# Antibody mutations against a STAS/SEC14 domain-containing protein

The target is a STAS/SEC14 domain-containing protein from Hydrogenimonas.

Target sequence: MQIKTSGVFIELTQADGEVYVEFTLVGKLTHEDYETFVPFIESAVKNLPPRSLNILVDMSRFEGWTLEAAWDDFKFGLEIRKDINKMAVVGDKKWEELFTKMAGWLISGKAKFFRSREDARSWLTGR

Starting antibody Fv, numbered sequentially along each chain: VH: EVQLVESGGGLVQPGGSLRLSCAASGFTVDVYFMSWVRQAPGKGLEWVSVIDPGGDTSYADSVKGRFTISRHNSKNTLYLQMNSLRAEDTAVYYCARYYAEKQVWGQGTTVTVSS VL: DIVMTQSPSFLSASVGDRVTITCRASQGVRIYLAWYQQKPGKAPKLLIYAASDLGSGVPSRFSGSGSGTEFTLTISSLQPEDFATYYCQQYYSPPHFTFGQGTKLEIK

Folding the sequences together gives this model.
């Protein structure tokens, strides 16, 4: 399933009781982006056990958040933190690496930073 | 140890200016939501301002246009520039790091606006 | 602004009592509601976030419930150190983080 907003492209796959979501972030994210995609993710994990969500976030074309969107991201992270099994962040900037470490402190699963989207996918799937 | 220490409070006349500082230790201010919260004497808590990791800011309506939150990342310090001060700005000002189940608050610094 | 209204504003109770404080939001805030404890001369301390999740190091006698516009903080067995003022805060949307007016809890 694919979801598109002005700043986010989302590919969602369900397999064997787990959810795989790939976020491609482009430009500056807004509150409207979060209003659009958050309900789909919430619905996808609603009836699943903890640690059923595997996330890839490609930040390579990402230019930041508006304040409202940054707060939405934080609130969403708090809401789903027990659902996350693995979170792979793809980028090349130091602050993206720090963001990944902070996410790892918040979630019950594991967060890891990658410079290659292919390496991130391999880690998420175990292949 | 994670710690926040406010300074720069004092007595100032209406219409005056003051800059508050909040020195952080044990963590890096530029990767958290950082805020100022104030408490007038005998009153409740009032949120004043927030700065996000990207540097975007927001303000309570009561201070918008008069107060400016900022930070200096190499000094690991948060600031609140307060201009056009009014008697109702009299309060203890706290800085806070907001993060999930763990929050850090400073001890507060007192600002008194009086003739 | 989302107005947060606490009830009661003042409460007197004995050690061992079960105490309940309520907080009503003028608009829905979903689960984005925090509770704070503040003792005289001290900074506030986070008790509850996300309506029901305990803050770090907070005793299990504290609990929170609710969503949308109605929230409660419960202390199941009041201890002497719980004598304080309690605030709710919505954090649904900046710049509109707002606090309730506070509930002063005194020990009989």
């Amino acid at each position: 399933m694919q979801i598109k907003t002005s700043g986010v492209f989302i590919e969602l796959t369900q397999a064997d009781g787990e959810v795989y979501v790939e976020f491609t972030l482009v430009g500056k994210l807004t509150h409207e982006d979060y209003e659009t995609f958050v309900p789909f993710i919430e619905s996808a994990v609603k009836n699943l056990p903890p640690r059923s969500l595997n996330i890839l976030v490609d930040m390579s074309r990402f230019e930041g958040w508006t304040l409202e969107a940054a707060w939405d991201d934080f609130k969403f992270g708090l809401e789903i933190r027990k659902d996350i099994n693995k979170m792979a962040v793809v980028g090349d900037k130091k602050w993206e690496e720090l963001f990944t470490k902070m996410a790892g402190w918040l979630i019950s699963g594991k967060a890891k930073f990658f410079r290659s989207r292919e390496d991130a996918r391999s880690w998420l799937t175990g292949r | 140890e994670v710690q926040l220490v406010e300074s720069g409070g004092g007595l100032v006349q209406p219409g005056g200016s003051l800059r508050l500082s909040c020195a952080a230790s044990g963590f890096t201010v530029d990767v958290y939501f950082m805020s100022w919260v104030r408490q007038a004497p005998g009153k409740g808590l009032e949120w004043v301002s927030v700065i996000d990791p990207g540097g975007d800011t927001s303000y309570a309506d009561s201070v918008k246009g008069r107060f400016t939150i900022s930070r200096h990342n190499s000094k690991n310090t948060l600031y609140l520039q307060m201009n056009s001060l009014r008697a109702e700005d009299t309060a203890v000002y706290y800085c806070a790091r907001y993060y999930a189940e763990k929050q850090v608050w400073g001890q507060g610094t007192t600002v008194t606006v009086s003739s | 602004d989302i107005v947060m209204t606490q009830s009661p504003s003042f409460l007197s109770a004995s050690v061992g009592d079960r105490v309940t404080i309520t907080c009503r939001a003028s608009q829905g805030v979903r689960i984005y509601l925090a509770w704070y404890q503040q003792k005289p001369g001290k900074a506030p301390k986070l008790l509850i976030y996300a309506a029901s999740d305990l803050g770090s190091g907070v005793p299990s006698r504290f609990s929170g419930s609710g969503s949308g516009t109605e929230f409660t903080l419960t202390i199941s067995s009041l201890q002497p150190e719980d004598f304080a003022t309690y605030y709710c805060q919505q954090y649904y949307s900046p710049p509109h983080f707002t606090f309730g007016q506070g509930t002063k809890l005194e020990i009989k």

All structures and outcomes here are computed predictions, untested by experiment.

## Glutamate in place of VH Asp52, tyrosine in place of VH Glu101

Problem. The starting design has no reliable pose, so these CDR-H2 and CDR-H3 residues have no known partners. Does the pair improve the modelled fit?

Solution. No, predicted binding worsens. The candidate's placement is also uncertain, leaving no contacts to explain why.

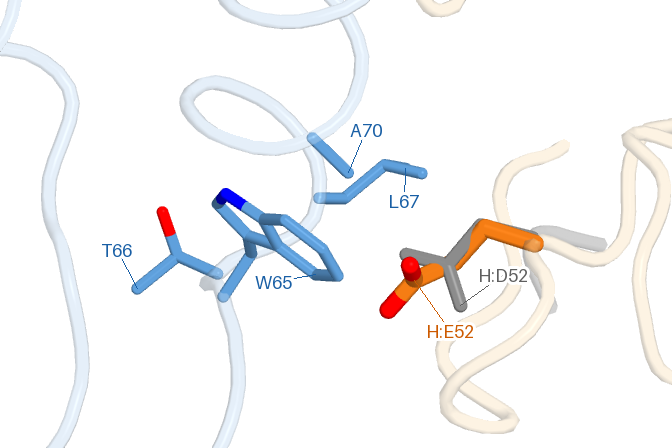
Glutamate in place of VH Asp52 near target Trp65, Thr66, Leu67 and Ala70, with the old side chain gray, the new orange and the target blue. These views use one predicted model apiece and draw its polar contacts as dashes; the text counts only contacts that most of the models share.

## Glutamine in place of VH Phe33

Problem. This CDR-H1 ring has no established contacts. Is the candidate a better, worse or equivalent predicted binder?

Solution. Worse, and still without a dependable pose. Losing an aromatic surface may cost packing, but that is conjecture.

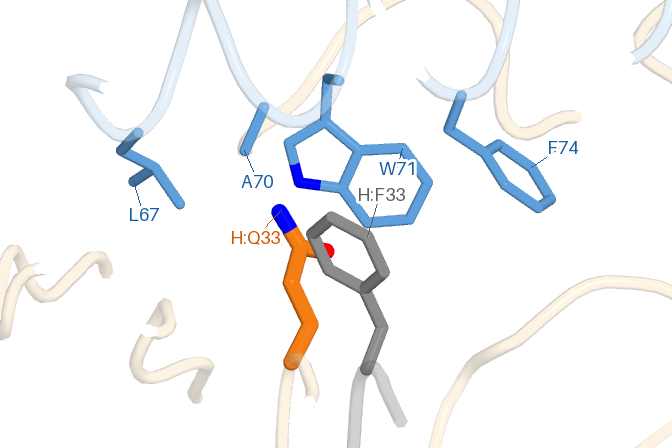
Glutamine in place of VH Phe33, with target Leu67, Ala70, Trp71 and Phe74.

## Tyrosine in place of VH Asp52, tryptophan in place of VL Phe97

Problem. Both mutations add bulk, in CDR-H2 and CDR-L3, where contacts are undefined. Do they raise, lower or preserve predicted binding?

Solution. They lower it. The pose stays unresolved, and neither can be singled out. The starting sequence remains the working design.

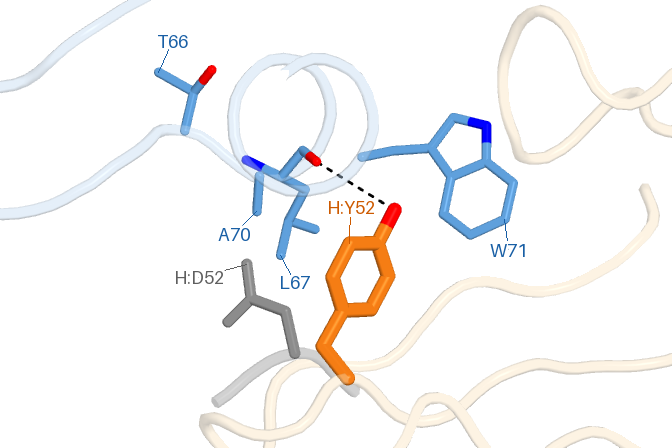
Tyrosine in place of VH Asp52, with target Thr66, Leu67, Ala70 and Trp71.

## Valine in place of VL Pro94

Problem. This CDR-L3 proline has no assignable partner. True or false: the mutation weakens predicted binding.

Solution. False; it strengthens it, and valine is carried forward. A credible pose appears, with VL Val94 against target Leu67, Glu68 and Trp71. A compact nonpolar side chain probably suits this helical patch, and removing proline may also free the loop.

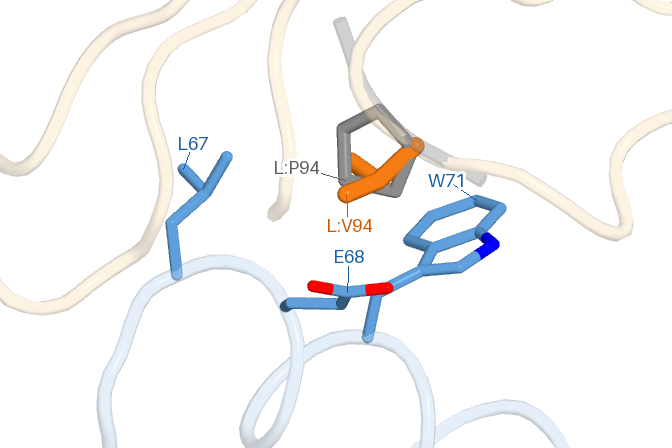
Valine in place of VL Pro94, with target Leu67, Glu68 and Trp71.

## Histidine in place of VH Tyr99

Problem. In CDR-H3, Tyr99 rests on target Leu106. Does histidine improve modelled complementarity?

Solution. No, predicted binding is about the same, and tyrosine stays. Histidine only grazes target Phe74. VL Tyr49 and Tyr91 gain target Leu78, while VH Phe33 loses target Phe74 and VL Tyr91 loses target Lys75. The salt bridge to target Arg81 passes from VH Glu101 to VL Asp53. These exchanges seem to cancel.

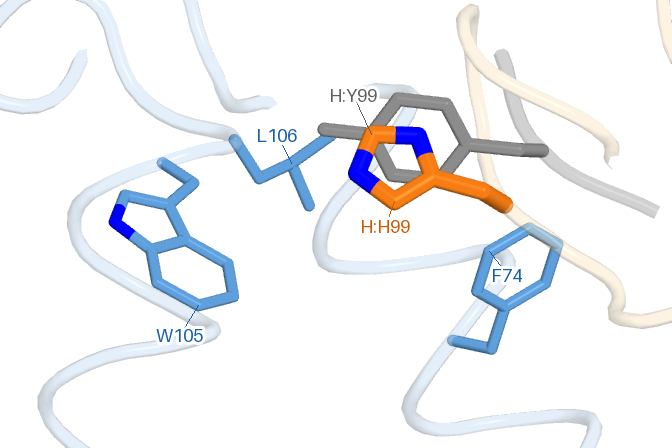
Histidine in place of VH Tyr99, with target Phe74, Trp105 and Leu106.

## Asparagine in place of VL Pro95, leucine in place of VL Phe97

Problem. In CDR-L3, Pro95 has no consistent contact and Phe97 lies against target Trp71. Is the predicted binding better, worse or equivalent?

Solution. Better, and both join the working design. Asparagine brushes target Leu67 and Glu68, while leucine keeps Trp71. VH Ala100 gains target Leu106, and VL Tyr49 gains target Leu78. A more pliable loop may seat the antibody better, though the credit cannot be divided.

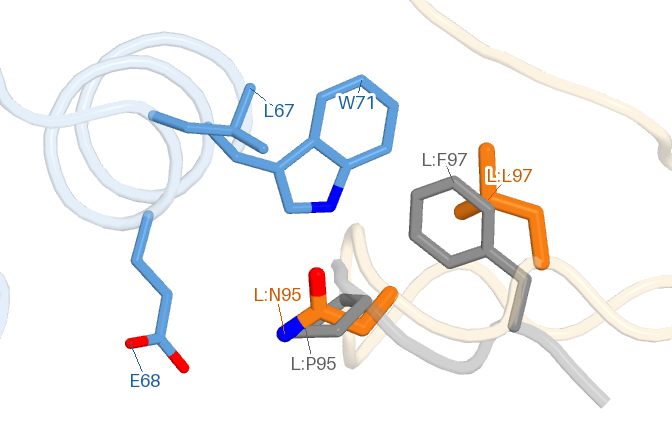
Asparagine in place of VL Pro95 and leucine in place of VL Phe97, with target Leu67, Glu68 and Trp71.

## Arginine in place of VH Ser58, aspartate in place of VL Tyr49

Problem. Ser58 in CDR-H2 skims target Leu67. Framework Tyr49 packs against target Leu78 and hydrogen-bonds to Arg81. Do these charges raise, lower or preserve predicted binding?

Solution. They lower it, and the pose becomes unreliable. Aspartate could pair with target Arg81 but cannot cover a leucine as a ring does. The added arginine may equally be responsible.

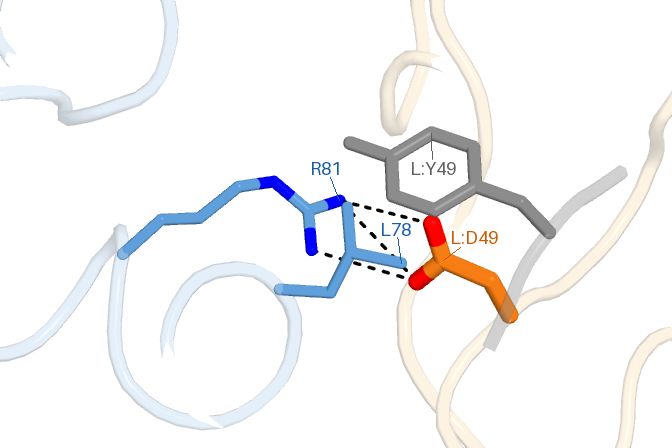
Aspartate in place of VL Tyr49, with target Leu78 and Arg81.

## Histidine in place of VH Tyr99, phenylalanine in place of VL Tyr91

Problem. VH Tyr99 now hydrogen-bonds to the backbone of target Met102 and leans on Trp105. VL Tyr91, in CDR-L3, packs against target Trp71 and Lys75, its backbone hydrogen-bonding to Trp71. True or false: predicted binding falls.

Solution. False; it rises, and both are kept. Phenylalanine retains the Trp71 interactions and trades Lys75 for target Phe74 and Leu78. Histidine lightly touches target Phe74 and Leu106, while VH Ala100 loses Leu106. Histidine alone was neutral earlier, which points tentatively to the less polar ring suiting this hydrophobic face.

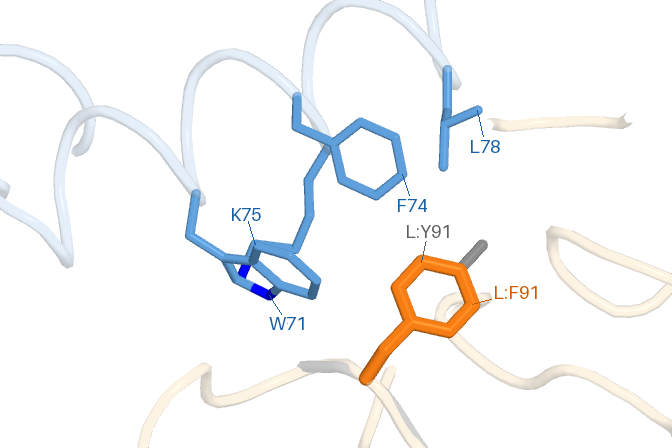
Phenylalanine in place of VL Tyr91, with target Trp71, Phe74, Lys75 and Leu78.

## Isoleucine in place of VH Val29

Problem. This CDR-H1 valine makes no lasting target contact. Does a larger residue improve the modelled fit?

Solution. No, predicted binding hardly changes, so valine stays. Isoleucine also finds no partner, which probably explains the result, although VL Ile31 loses its packing against target Glu79.

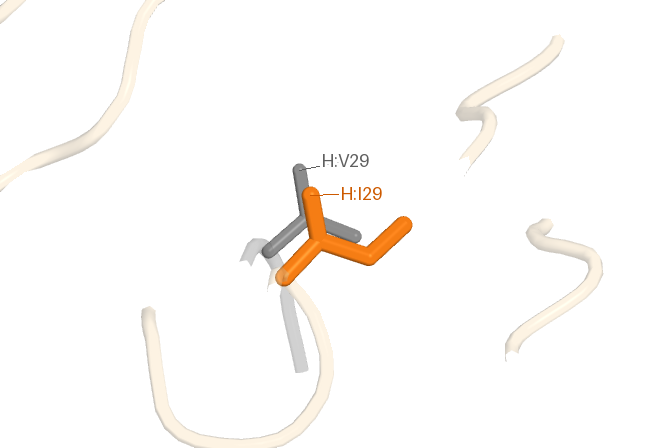
Isoleucine in place of VH Val29, with no target residue near enough to draw.

## Tyrosine in place of VH Asp52, leucine in place of VL Val94

Problem. Asp52 sits against target Leu67, and Val94 against target Leu67, Glu68 and Trp71. Is the candidate a better, worse or equivalent predicted binder?

Solution. Worse. Tyrosine reaches only Leu67, and leucine loses Glu68. VH Tyr32 shifts from target Met102 to Trp105, and VH Ala100 gains target Arg81. Enlarging both neighbours of Leu67 may crowd it, but their effects are inseparable.

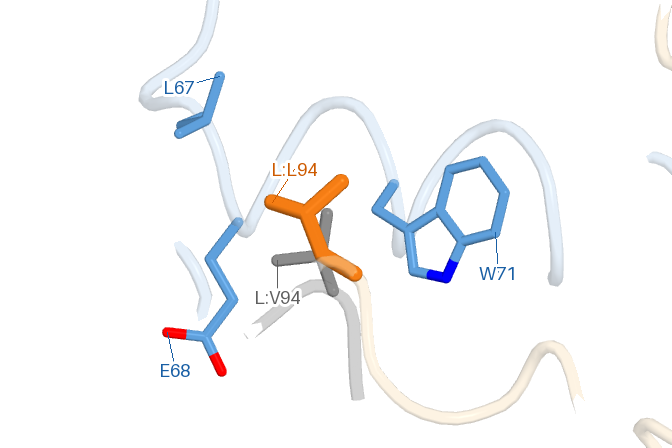
Leucine in place of VL Val94, with target Leu67, Glu68 and Trp71.

## Threonine in place of VL Val94

Problem. Threonine resembles the valine that covers target Leu67, Glu68 and Trp71, but swaps a methyl for a hydroxyl. Does it raise, lower or preserve predicted binding?

Solution. It lowers it sharply. Threonine keeps Glu68 and Trp71 but loses Leu67, and VH Tyr98 gaining target Phe74 does not compensate. The site apparently needs valine's nonpolar surface as well as its shape.

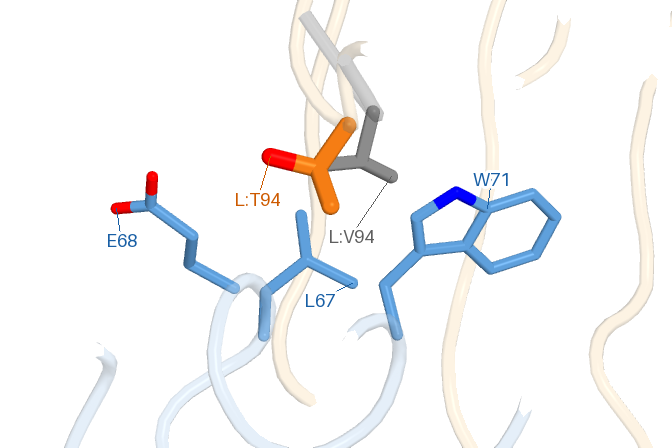
Threonine in place of VL Val94, with target Leu67, Glu68 and Trp71.

## Methionine in place of VH Asp52

Problem. Aspartate holds a charge against nonpolar target Leu67. True or false: methionine weakens predicted binding.

Solution. False; it is about as good, and is not adopted. Methionine spreads over target Trp65, Leu67 and Ala70, and VH Ala100 gains target Arg81. Broader contact brings no evident benefit, perhaps because the long chain is costly to accommodate.

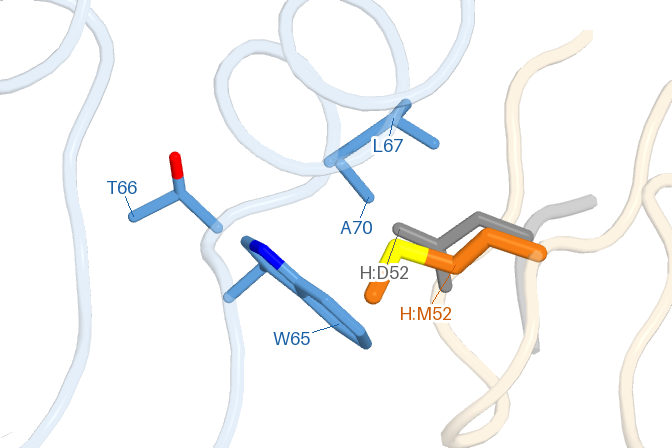
Methionine in place of VH Asp52, with target Trp65, Thr66, Leu67 and Ala70.

## Valine in place of VH Thr57

Problem. This CDR-H2 threonine just reaches target Leu67. Does valine improve modelled complementarity?

Solution. No, predicted binding is essentially unchanged, and threonine stays. Valine's touch is equally faint. Unlike VL position 94, this site seems too peripheral for hydroxyl versus methyl to matter.

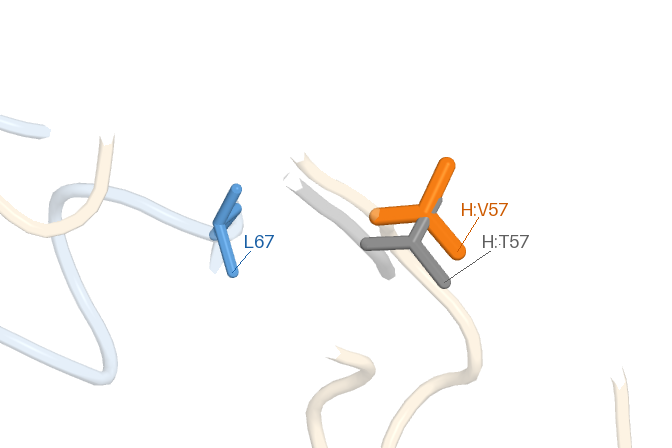
Valine in place of VH Thr57, with target Leu67.

## Tyrosine in place of VH Phe33, isoleucine in place of VL Phe91

Problem. Phe33 packs against target Ala70 and Trp71. Phe91 meets target Trp71, Phe74 and Leu78, with a backbone hydrogen bond to Trp71. Is predicted binding better, worse or equivalent?

Solution. Far worse, with no trustworthy pose. Both mutations disturb the surroundings of Trp71. Burying a hydroxyl, losing a flat ring, or both could be the cause.

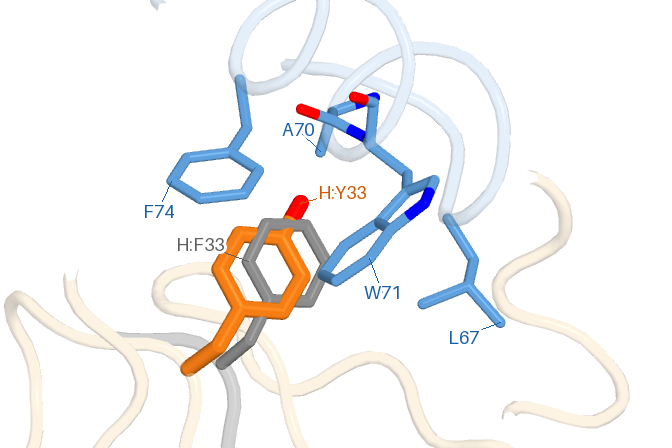
Tyrosine in place of VH Phe33, with target Leu67, Ala70, Trp71 and Phe74.

## Serine in place of VH Asp52

Problem. Aspartate still abuts target Leu67. Does serine raise, lower or preserve predicted binding?

Solution. It raises it, and serine enters the working design. It scarcely meets Leu67, while VH Ala100 gains target Arg81 and Leu106, and VL Tyr32 loses target Glu79. Methionine also removed the charge without benefit, so small size probably matters, letting other residues settle.

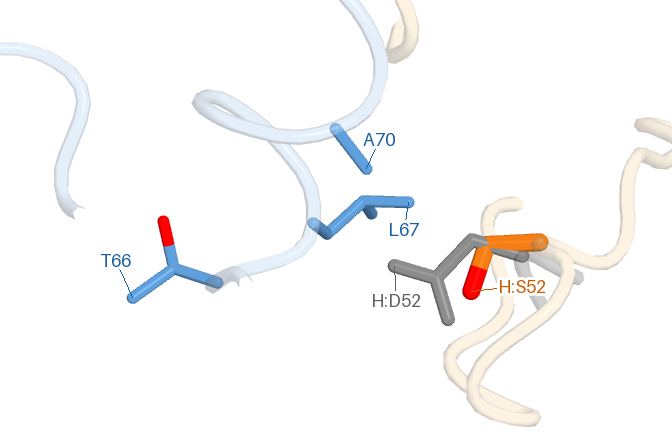
Serine in place of VH Asp52, with target Thr66, Leu67 and Ala70.

## Leucine in place of VH Asp30; serine, glutamine and tryptophan in place of VL Ile31, Tyr32 and Phe91

Problem. Asp30 in CDR-H1 has no stable partner. In CDR-L1, Ile31 grazes target Glu79 and Tyr32 rests on target Lys75. Phe91 now packs against target Trp71, Lys75 and Leu78, keeping its backbone bond to Trp71. True or false: predicted binding falls.

Solution. False; it improves, and all are kept. Leucine reaches target Trp95, serine makes no steady contact, and glutamine packs against and hydrogen-bonds to Lys75. Tryptophan lies against target Trp71 and Phe74, with backbone hydrogen bonds involving Trp71 and Lys75.

VH Val31 gains target Phe99, VH Phe33 gains target Leu67, and VL Asn95 hydrogen-bonds to target Glu68. These gains plausibly outweigh VH Ala100 losing target Arg81 and VL Arg30 losing salt bridges to target Glu42 and Glu79. No single mutation can claim the improvement.

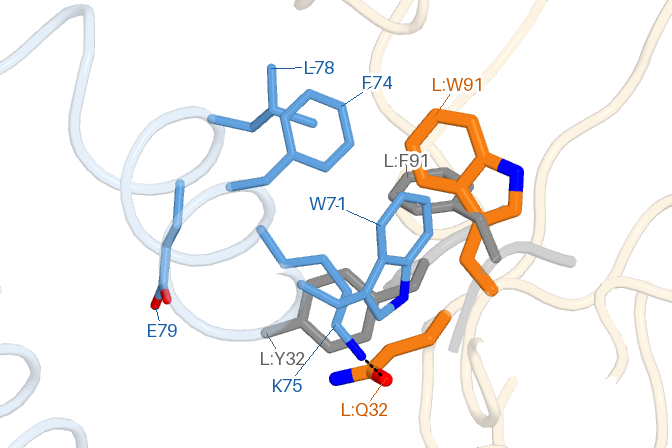
Tryptophan in place of VL Phe91 and glutamine in place of VL Tyr32, with target Trp71, Phe74, Lys75, Leu78 and Glu79.

## What this target wants

That last candidate is the best overall, with a confident modelled interface and far better predicted binding than the start.

Final design: VH: EVQLVESGGGLVQPGGSLRLSCAASGFTVLVYFMSWVRQAPGKGLEWVSVISPGGDTSYADSVKGRFTISRHNSKNTLYLQMNSLRAEDTAVYYCARYHAEKQVWGQGTTVTVSS VL: DIVMTQSPSFLSASVGDRVTITCRASQGVRSQLAWYQQKPGKAPKLLIYAASDLGSGVPSRFSGSGSGTEFTLTISSLQPEDFATYYCQQWYSVNHLTFGQGTKLEIK

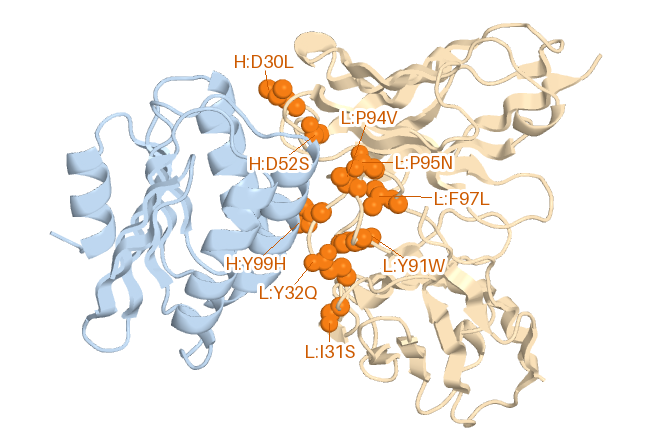
The final complex, with the target pale blue, the binder pale orange and side chains that differ from the start as orange spheres.

The predictions favor nonpolar cover for the target's helical face around Leu67, Trp71 and Phe74: aromatic rings at VH 33, VH 98 and VL 91, valine at VL 94 and leucine at VL 97. VH Leu30, Val31 and Tyr32 extend that cover over target Trp95, Leu98, Phe99 and Met102, while VL Tyr49 and VH Ala100 meet target Leu78.

Polar partners suit the charged residues: VL Asn95 for target Glu68, VL Gln32 for target Lys75 and VH Glu101 for target Arg81. VH 52 does best as a small, neutral serine.

The predictions argue against threonine at VL 94 and glutamine at VH 33. Less certainly, since they were tried only in pairs, they disfavor tyrosine at VH 33 or 52, leucine at VL 94, and giving up the ring at VL 49 or 91.